The target was a bacterial putative Se/S carrier protein-like domain-containing protein.

Target sequence: MKCVFIFESIHRVMKAEKLLKGKGIKIDLVPVPREISSDCGVAIELSTDSEKEACLLLGENKVSILECYARGPEGRFEKKVEIKI

Starting minibinder sequence: SERRRRLLQKAAFARMMQNRKKYFEEYKRRGSEEYIREVARELAREALEHPELSEEEIENLPEFSDYEYESDEEAQFFAQAPIFMGRIAKRLLQ

The two are predicted to dock like this:
């Protein structure tokens, strides 16, 4: 199962990608789902198993995640609680 | 394999960045996602069929986030290319 992190800007995505890859967390860049309004059209997808570790790492480095969504096997997105750090 | 997909994606992106001005200016002229897909397909296939670098050299290539961009529009364009390149690489390497 996958989750998708939405960021407020492309600069946040760039920093997040660099940090997560540097820690060895597997991620993919994905388009922001059409039903989600965002100033940045790119999001980060990762395994749900890595979500907690990723959130902690980004929080430690002051990279705010705007929203987090879970993606089921059928491709449906379910919004998770907003994460503020 | 997933490693081979990532290496192919990185190689394709590096080819794109060798001509970044050309691709971004053409994208601005066309203004469509279809152009990004066309470029990603072309460069991923070229990287697969005409490898120029060893796996070690590819592992050391700069990635999307390692470059500096002149505008948010440019950054967003070059962020989208790896998305399509990754998907295409996955298909090519089945």
């Amino acid at each position: 199962m996958k989750c998708v992190f939405i960021f407020e800007s492309i600069h946040r995505v760039m920093k997040a990608e660099k940090l997560l890859k540097g820690k060895g967390i597997k991620i993919d860049l994905v388009p922001v789902p059409r039903e989600i309004s965002s100033d940045c059209g790119v999001a980060i997808e990762l395994s749900t198993d890595s979500e907690k570790e990723a959130c902690l790492l980004l929080g430690e480095n002051k990279v705010s995640i705007l929203e987090c969504y879970a993606r089921g096997p059928e491709g449906r997105f379910e919004k998770k609680v907003e994460i503020k750090i | 394999s997933e490693r081979r997909r990532r290496l192919l994606q990185k190689a394709a992106f590096a080819r794109m960045m060798q001509n970044r001005k050309k691709y971004f200016e053409e994208y601005k002229r066309r203004g469509s996602e279809e152009y990004i897909r066309e470029v990603a397909r072309e460069l991923a296939r070229e990287a697969l069929e005409h490898p120029e670098l060893s796996e070690e050299e590819i592992e050391n290539l700069p990635e999307f986030s390692d470059y500096e961009y002149e505008s948010d529009e440019e950054a967003q364009f070059f962020a989208q290319a790896p998305i399509f390149m990754g998907r295409i690489a996955k298909r090519l390497l089945q």

All structures and changes in binding were computed, not measured.

## Variant 1

A14G+Q18K+R30Q changed Ala14 and Gln18 in helix 1 and Arg30 in helix 2 of the starting design, the initial template. None had a lasting target contact. Swapping in all three left an equally good predicted binder. The new residues did not engage the target either, which probably explained the tolerance, and were not kept.

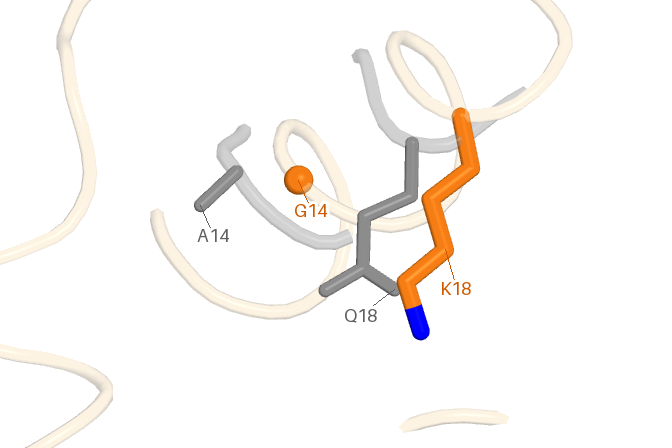
A14G and Q18K, with old side chains gray and new ones orange; target residues, blue in other close-ups, are too distant to appear. Dashes in these pictures mark polar contacts in a single prediction; the description keeps to bonds found in a majority of the models.

## Variant 2

Y69F removed the hydroxyl from binder loop residue Tyr69, which rested against target Met14. Placed in the template, it left predicted binding where it was. Phe69 still met Met14, suggesting that the ring supplied this contact. Tyr69 stayed.

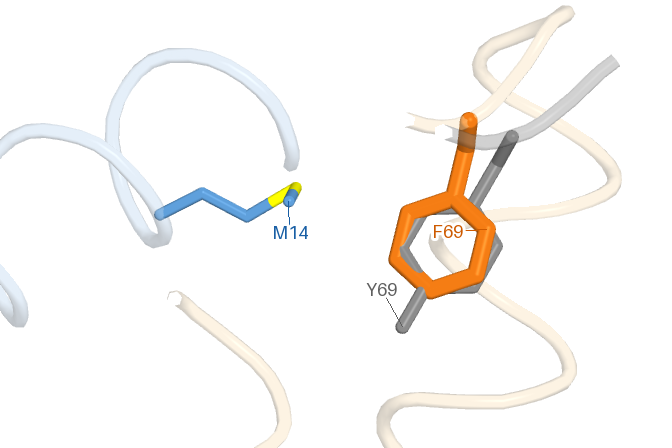
Y69F beside target Met14.

## Variant 3

R87E reversed the charge of Arg87 in binder helix 5, which grazed target Pro31. Predicted binding was preserved. Glu87 formed no persistent contact, so this position seemed peripheral. The template was unchanged.

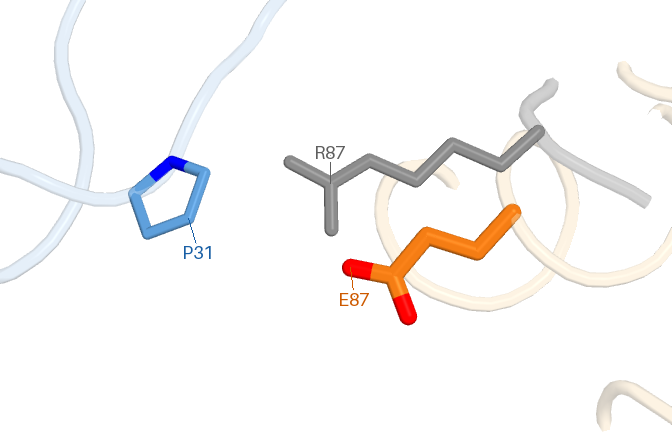
R87E near target Pro31.

## Variant 4

E63G removed a binder loop glutamate that formed a salt bridge with target Lys21 but lay near the like-charged target Glu17. With the binder carrying it, predicted affinity held steady. Gly63 had neither interaction, so the lost attraction and relieved repulsion may have cancelled. It was not adopted.

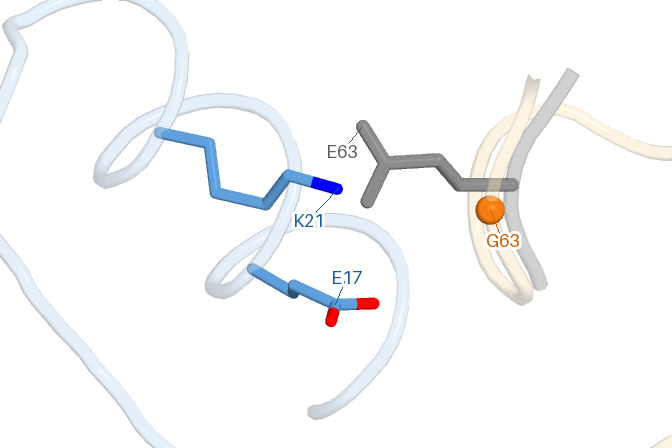
E63G with target Glu17 and Lys21.

## Variant 5

F64A truncated binder loop residue Phe64, which nestled against target Ile10, Met14 and Leu29. The swap left a weaker predicted binder, with no reliable placement on the target. Alanine was probably too small to cover this hydrophobic patch. Phe64 stayed.

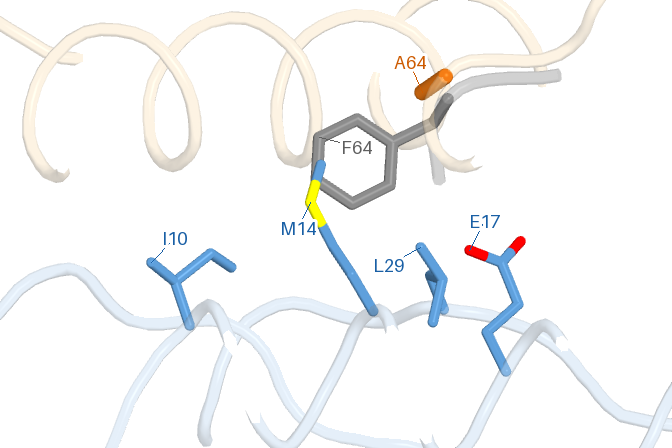
F64A with target Ile10, Met14, Glu17 and Leu29.

## Variant 6

D72H replaced Asp72 in binder helix 5, which lay against target Ile10. In the template, it shifted predicted binding unfavorably and was dropped. The bound arrangement was too uncertain to assign contacts, though the imidazole may have fitted less well than a short acidic side chain.

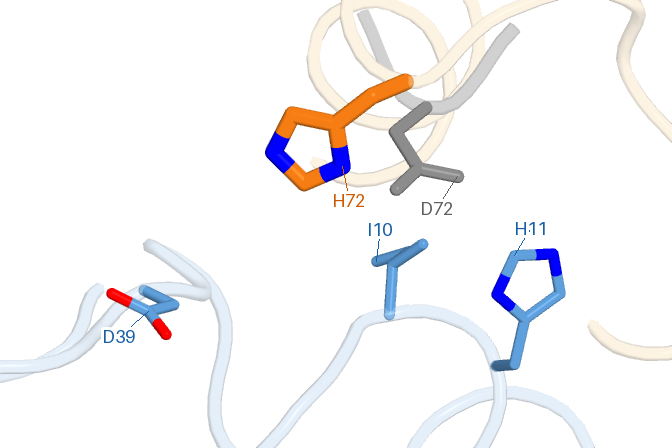
D72H laid onto the template's pose, with target Ile10, His11 and Asp39.

## Variant 7

E63S put serine in place of binder Glu63, which paired with target Lys21 and sat near target Glu17. Predicted binding was improved, and this became the template.

Ser63 hydrogen-bonded to Lys21. Elsewhere in the binder, Ser65 gained a backbone hydrogen bond with target Glu17, Asp66 a salt bridge to target Lys21, and Arg87 a contact with target Pro31. Since glycine had made no difference, the benefit probably came from removing the charge while keeping a small hydrogen-bonding side chain.

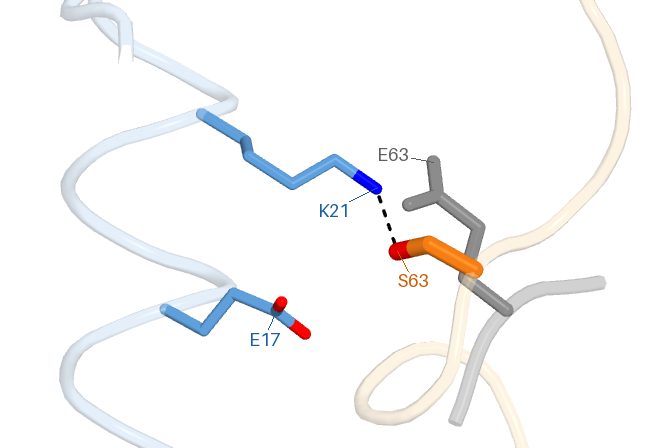
E63S with target Glu17 and Lys21.

## Variant 8

F64R put arginine where binder Phe64 covered target Ile10, Met14 and Leu29. With this substitution, predicted affinity fell sharply, and no dependable complex emerged. Burying a charge among nonpolar residues was probably costly. Together with F64A, this suggested a need for both bulk and hydrophobicity, and Phe64 was retained.

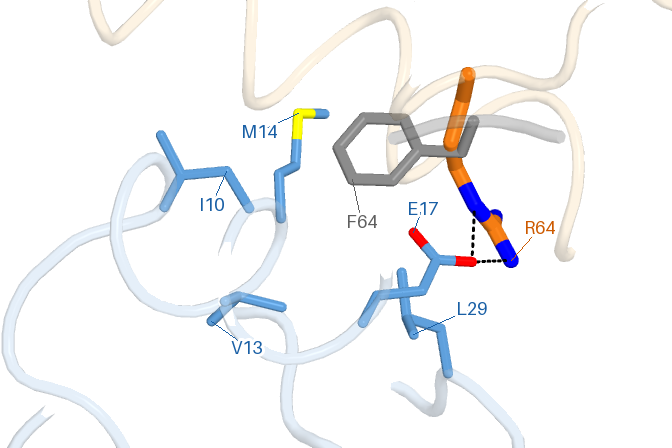
F64R with target Ile10, Val13, Met14, Glu17 and Leu29.

## Variant 9

Q76M replaced Gln76 in binder helix 5, which touched target Ile10. Swapping in methionine produced a stronger predicted binder, which became the template. Met76 reached both Ile10 and Val42 of the target, and binder Ser63 added a hydrogen bond to target Glu17. A flexible nonpolar chain likely suited the isoleucine and valine better than an amide did.

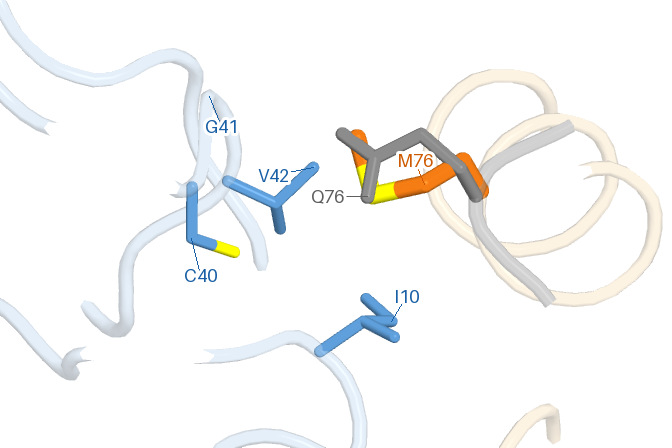
Q76M with target Ile10, Cys40, Gly41 and Val42.

## Variant 10

Q9R changed Gln9 in binder helix 1, which only brushed target Asp28. Placed in the template, it shifted predicted binding very unfavorably and was discarded.

Arg9 found no stable partner. Although binder Met76 gained a contact with target Gly41, binder Arg5 and Arg6 lost their salt bridges to target Asp28, and Arg6 no longer neighbored target Lys2. Extra positive charge on this basic helix may have disturbed its pairing with Asp28.

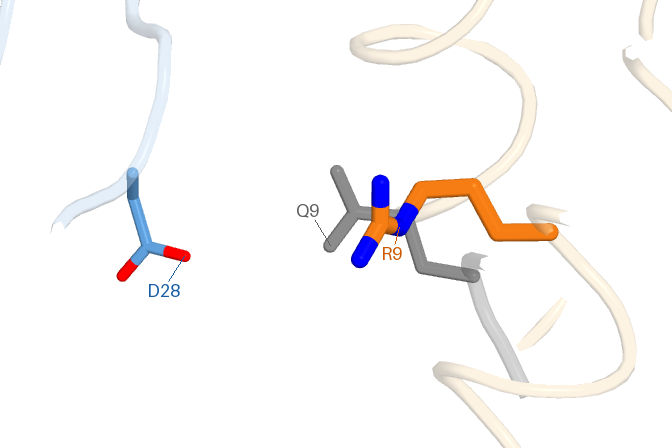
Q9R near target Asp28.

## Variant 11

S63E+Y69E+D72T altered three binder residues. Ser63 had hydrogen-bonded to target Glu17 and Lys21, Tyr69 had leaned on target Met14, and Asp72 had touched and hydrogen-bonded to target His11. Predicted binding was severely impaired, and the set was dropped.

The binder could not be placed with confidence. New negative charges beside Glu17 and the nonpolar Met14 were plausible causes, as was losing the aspartate, but their effects could not be separated.

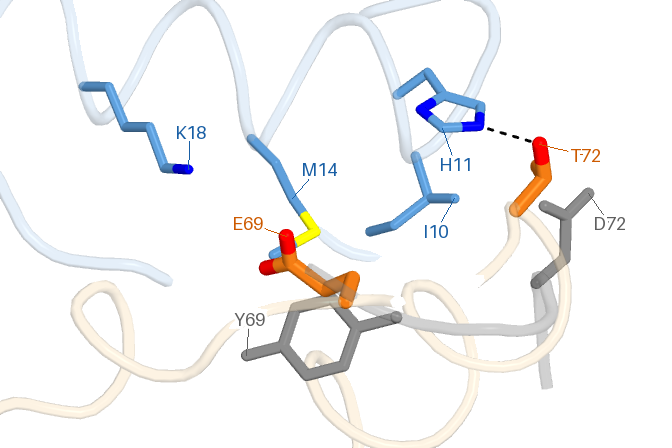
D72T and Y69E with target Ile10, His11, Met14 and Lys18.

## Variant 12

A79H enlarged Ala79 in binder helix 5, which sat against target Val42. When the binder carried it, predicted affinity dropped steeply. No trustworthy bound structure resulted, perhaps because a space suited to a methyl group could not take a polar ring. Ala79 stayed.

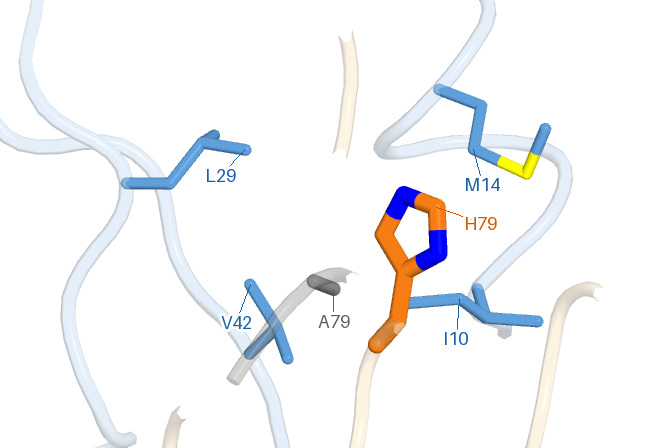
A79H with target Ile10, Met14, Leu29 and Val42.

## Variant 13

R20P replaced Arg20 in binder helix 2, which had no regular contact with the target. The swap gave a stronger predicted binder and was carried forward. Pro20 did not engage the target either, so the contacts did not explain the gain. An indirect effect of proline's restricted backbone on the fold was one possibility.

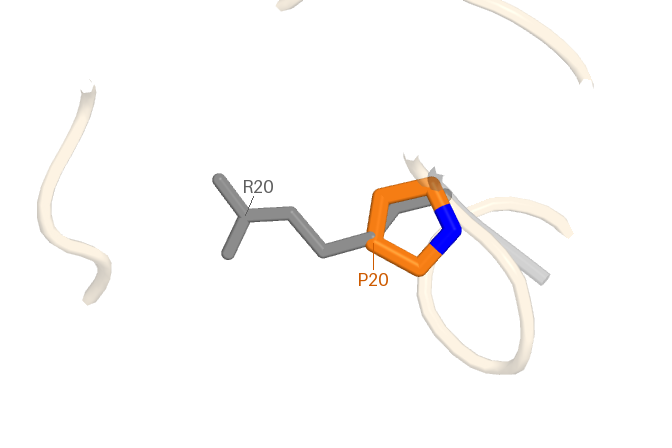
R20P, with no target residue near enough to draw.

## Variant 14

R30Q+A81G+P82K changed Arg30 in binder helix 2 and Ala81 and Pro82 in helix 5. Only Pro82 met the target, lightly, at Leu29. Added to the template, the set shifted predicted binding favorably, and all three were kept.

Gln30 and Gly81 stayed out of the interface, while Lys82 lay near the like-charged target Lys21. In the binder loop, Phe64 gained packing and a backbone hydrogen bond with target Glu17, and Asp66 formed a salt bridge with target Lys18, which Ser65 stopped touching. The loop may have settled more favorably, but no single substitution could be credited.

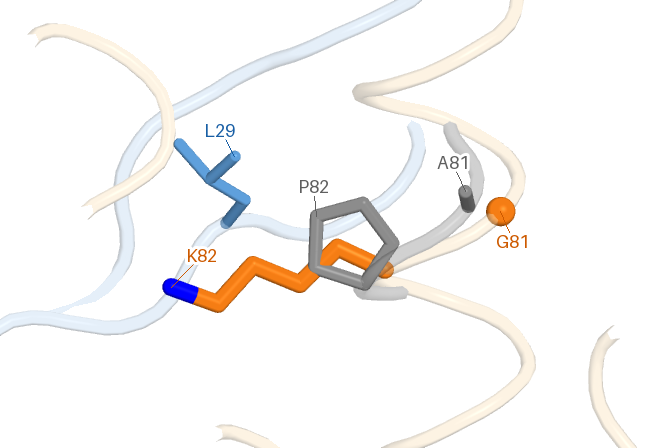
P82K and A81G near target Leu29.

## Variant 15

D72L replaced binder Asp72, which contacted target Ile10 and His11 and hydrogen-bonded to the latter. Predicted binding was impaired, so Asp72 stayed.

Leu72 touched both residues but could not form the hydrogen bond. Binder Asp66 also lost its salt bridge to target Lys18, and binder Met76 its contact with target Gly41. Nonpolar packing alone apparently could not replace the short carboxylate side chain.

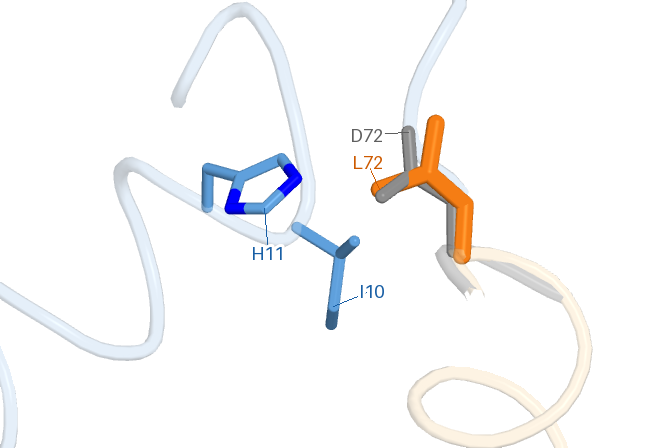
D72L with target Ile10 and His11.

## Variant 16

S63E+S65E+D72E introduced three glutamates into the binder. Both loop serines had hydrogen-bonded to target Glu17, with Ser63 also touching target Lys21 and Ser65 target Met14. Asp72 had met target Ile10 and hydrogen-bonded to target His11. With these substitutions, predicted affinity fell, and the template stood.

Glu63 and Glu65 formed salt bridges with target Lys21, and Glu65 made a backbone hydrogen bond with target Lys18. However, Glu65 brought like charge near Glu17, and Glu72 kept only the Ile10 contact. The loop's hydrogen bonds to Glu17 disappeared, as did the bridge from binder Asp66 to Lys18. These losses probably outweighed the new pairings, though each substitution's share was unknown.

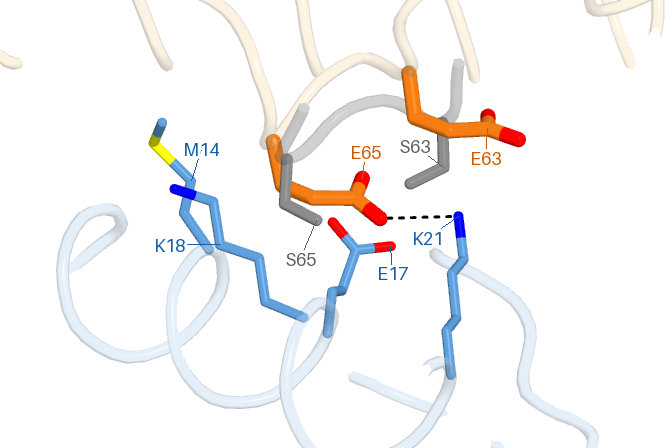
S65E and S63E with target Met14, Glu17, Lys18 and Lys21.

## Final design

Variant 14 was the best overall, carrying R20P+R30Q+E63S+Q76M+A81G+P82K. Its predicted binding was far better than the starting design's, and its interface was modelled with confidence.

Final sequence: SERRRRLLQKAAFARMMQNPKKYFEEYKRQGSEEYIREVARELAREALEHPELSEEEIENLPSFSDYEYESDEEAMFFAQGKIFMGRIAKRLLQ

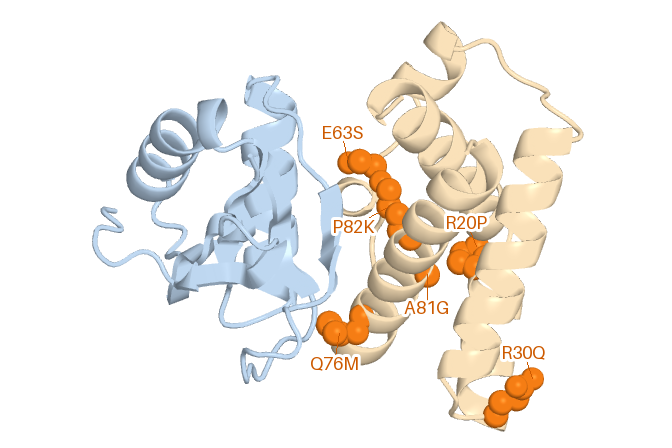
The final complex, with the target pale blue, the binder pale orange and side chains that differ from the start as orange spheres.

## What the predictions favored

The predictions favored nonpolar coverage of target Ile10, Met14, Leu29 and Val42. On the binder, this meant a large hydrophobic ring at 64, methionine over glutamine at 76, a small alanine at 79, and either tyrosine or phenylalanine at 69. Binder Ala75 and Ile83 also lined this surface but were never varied.

Around that patch, the preferred binder residues were polar: Ser63 and Ser65 toward target Glu17, Asp66 toward target Lys18, Asp72 toward target His11, and Arg5 and Arg6 toward target Asp28. Of these positions, only 63 and 72 were tested individually.

The predictions disfavored shrinking or charging binder position 64, placing histidine at 79, replacing Asp72, and adding arginine at 9. Combinations that put extra glutamates in the loop facing target Met14 and Glu17 also fared poorly, even when they made new salt bridges.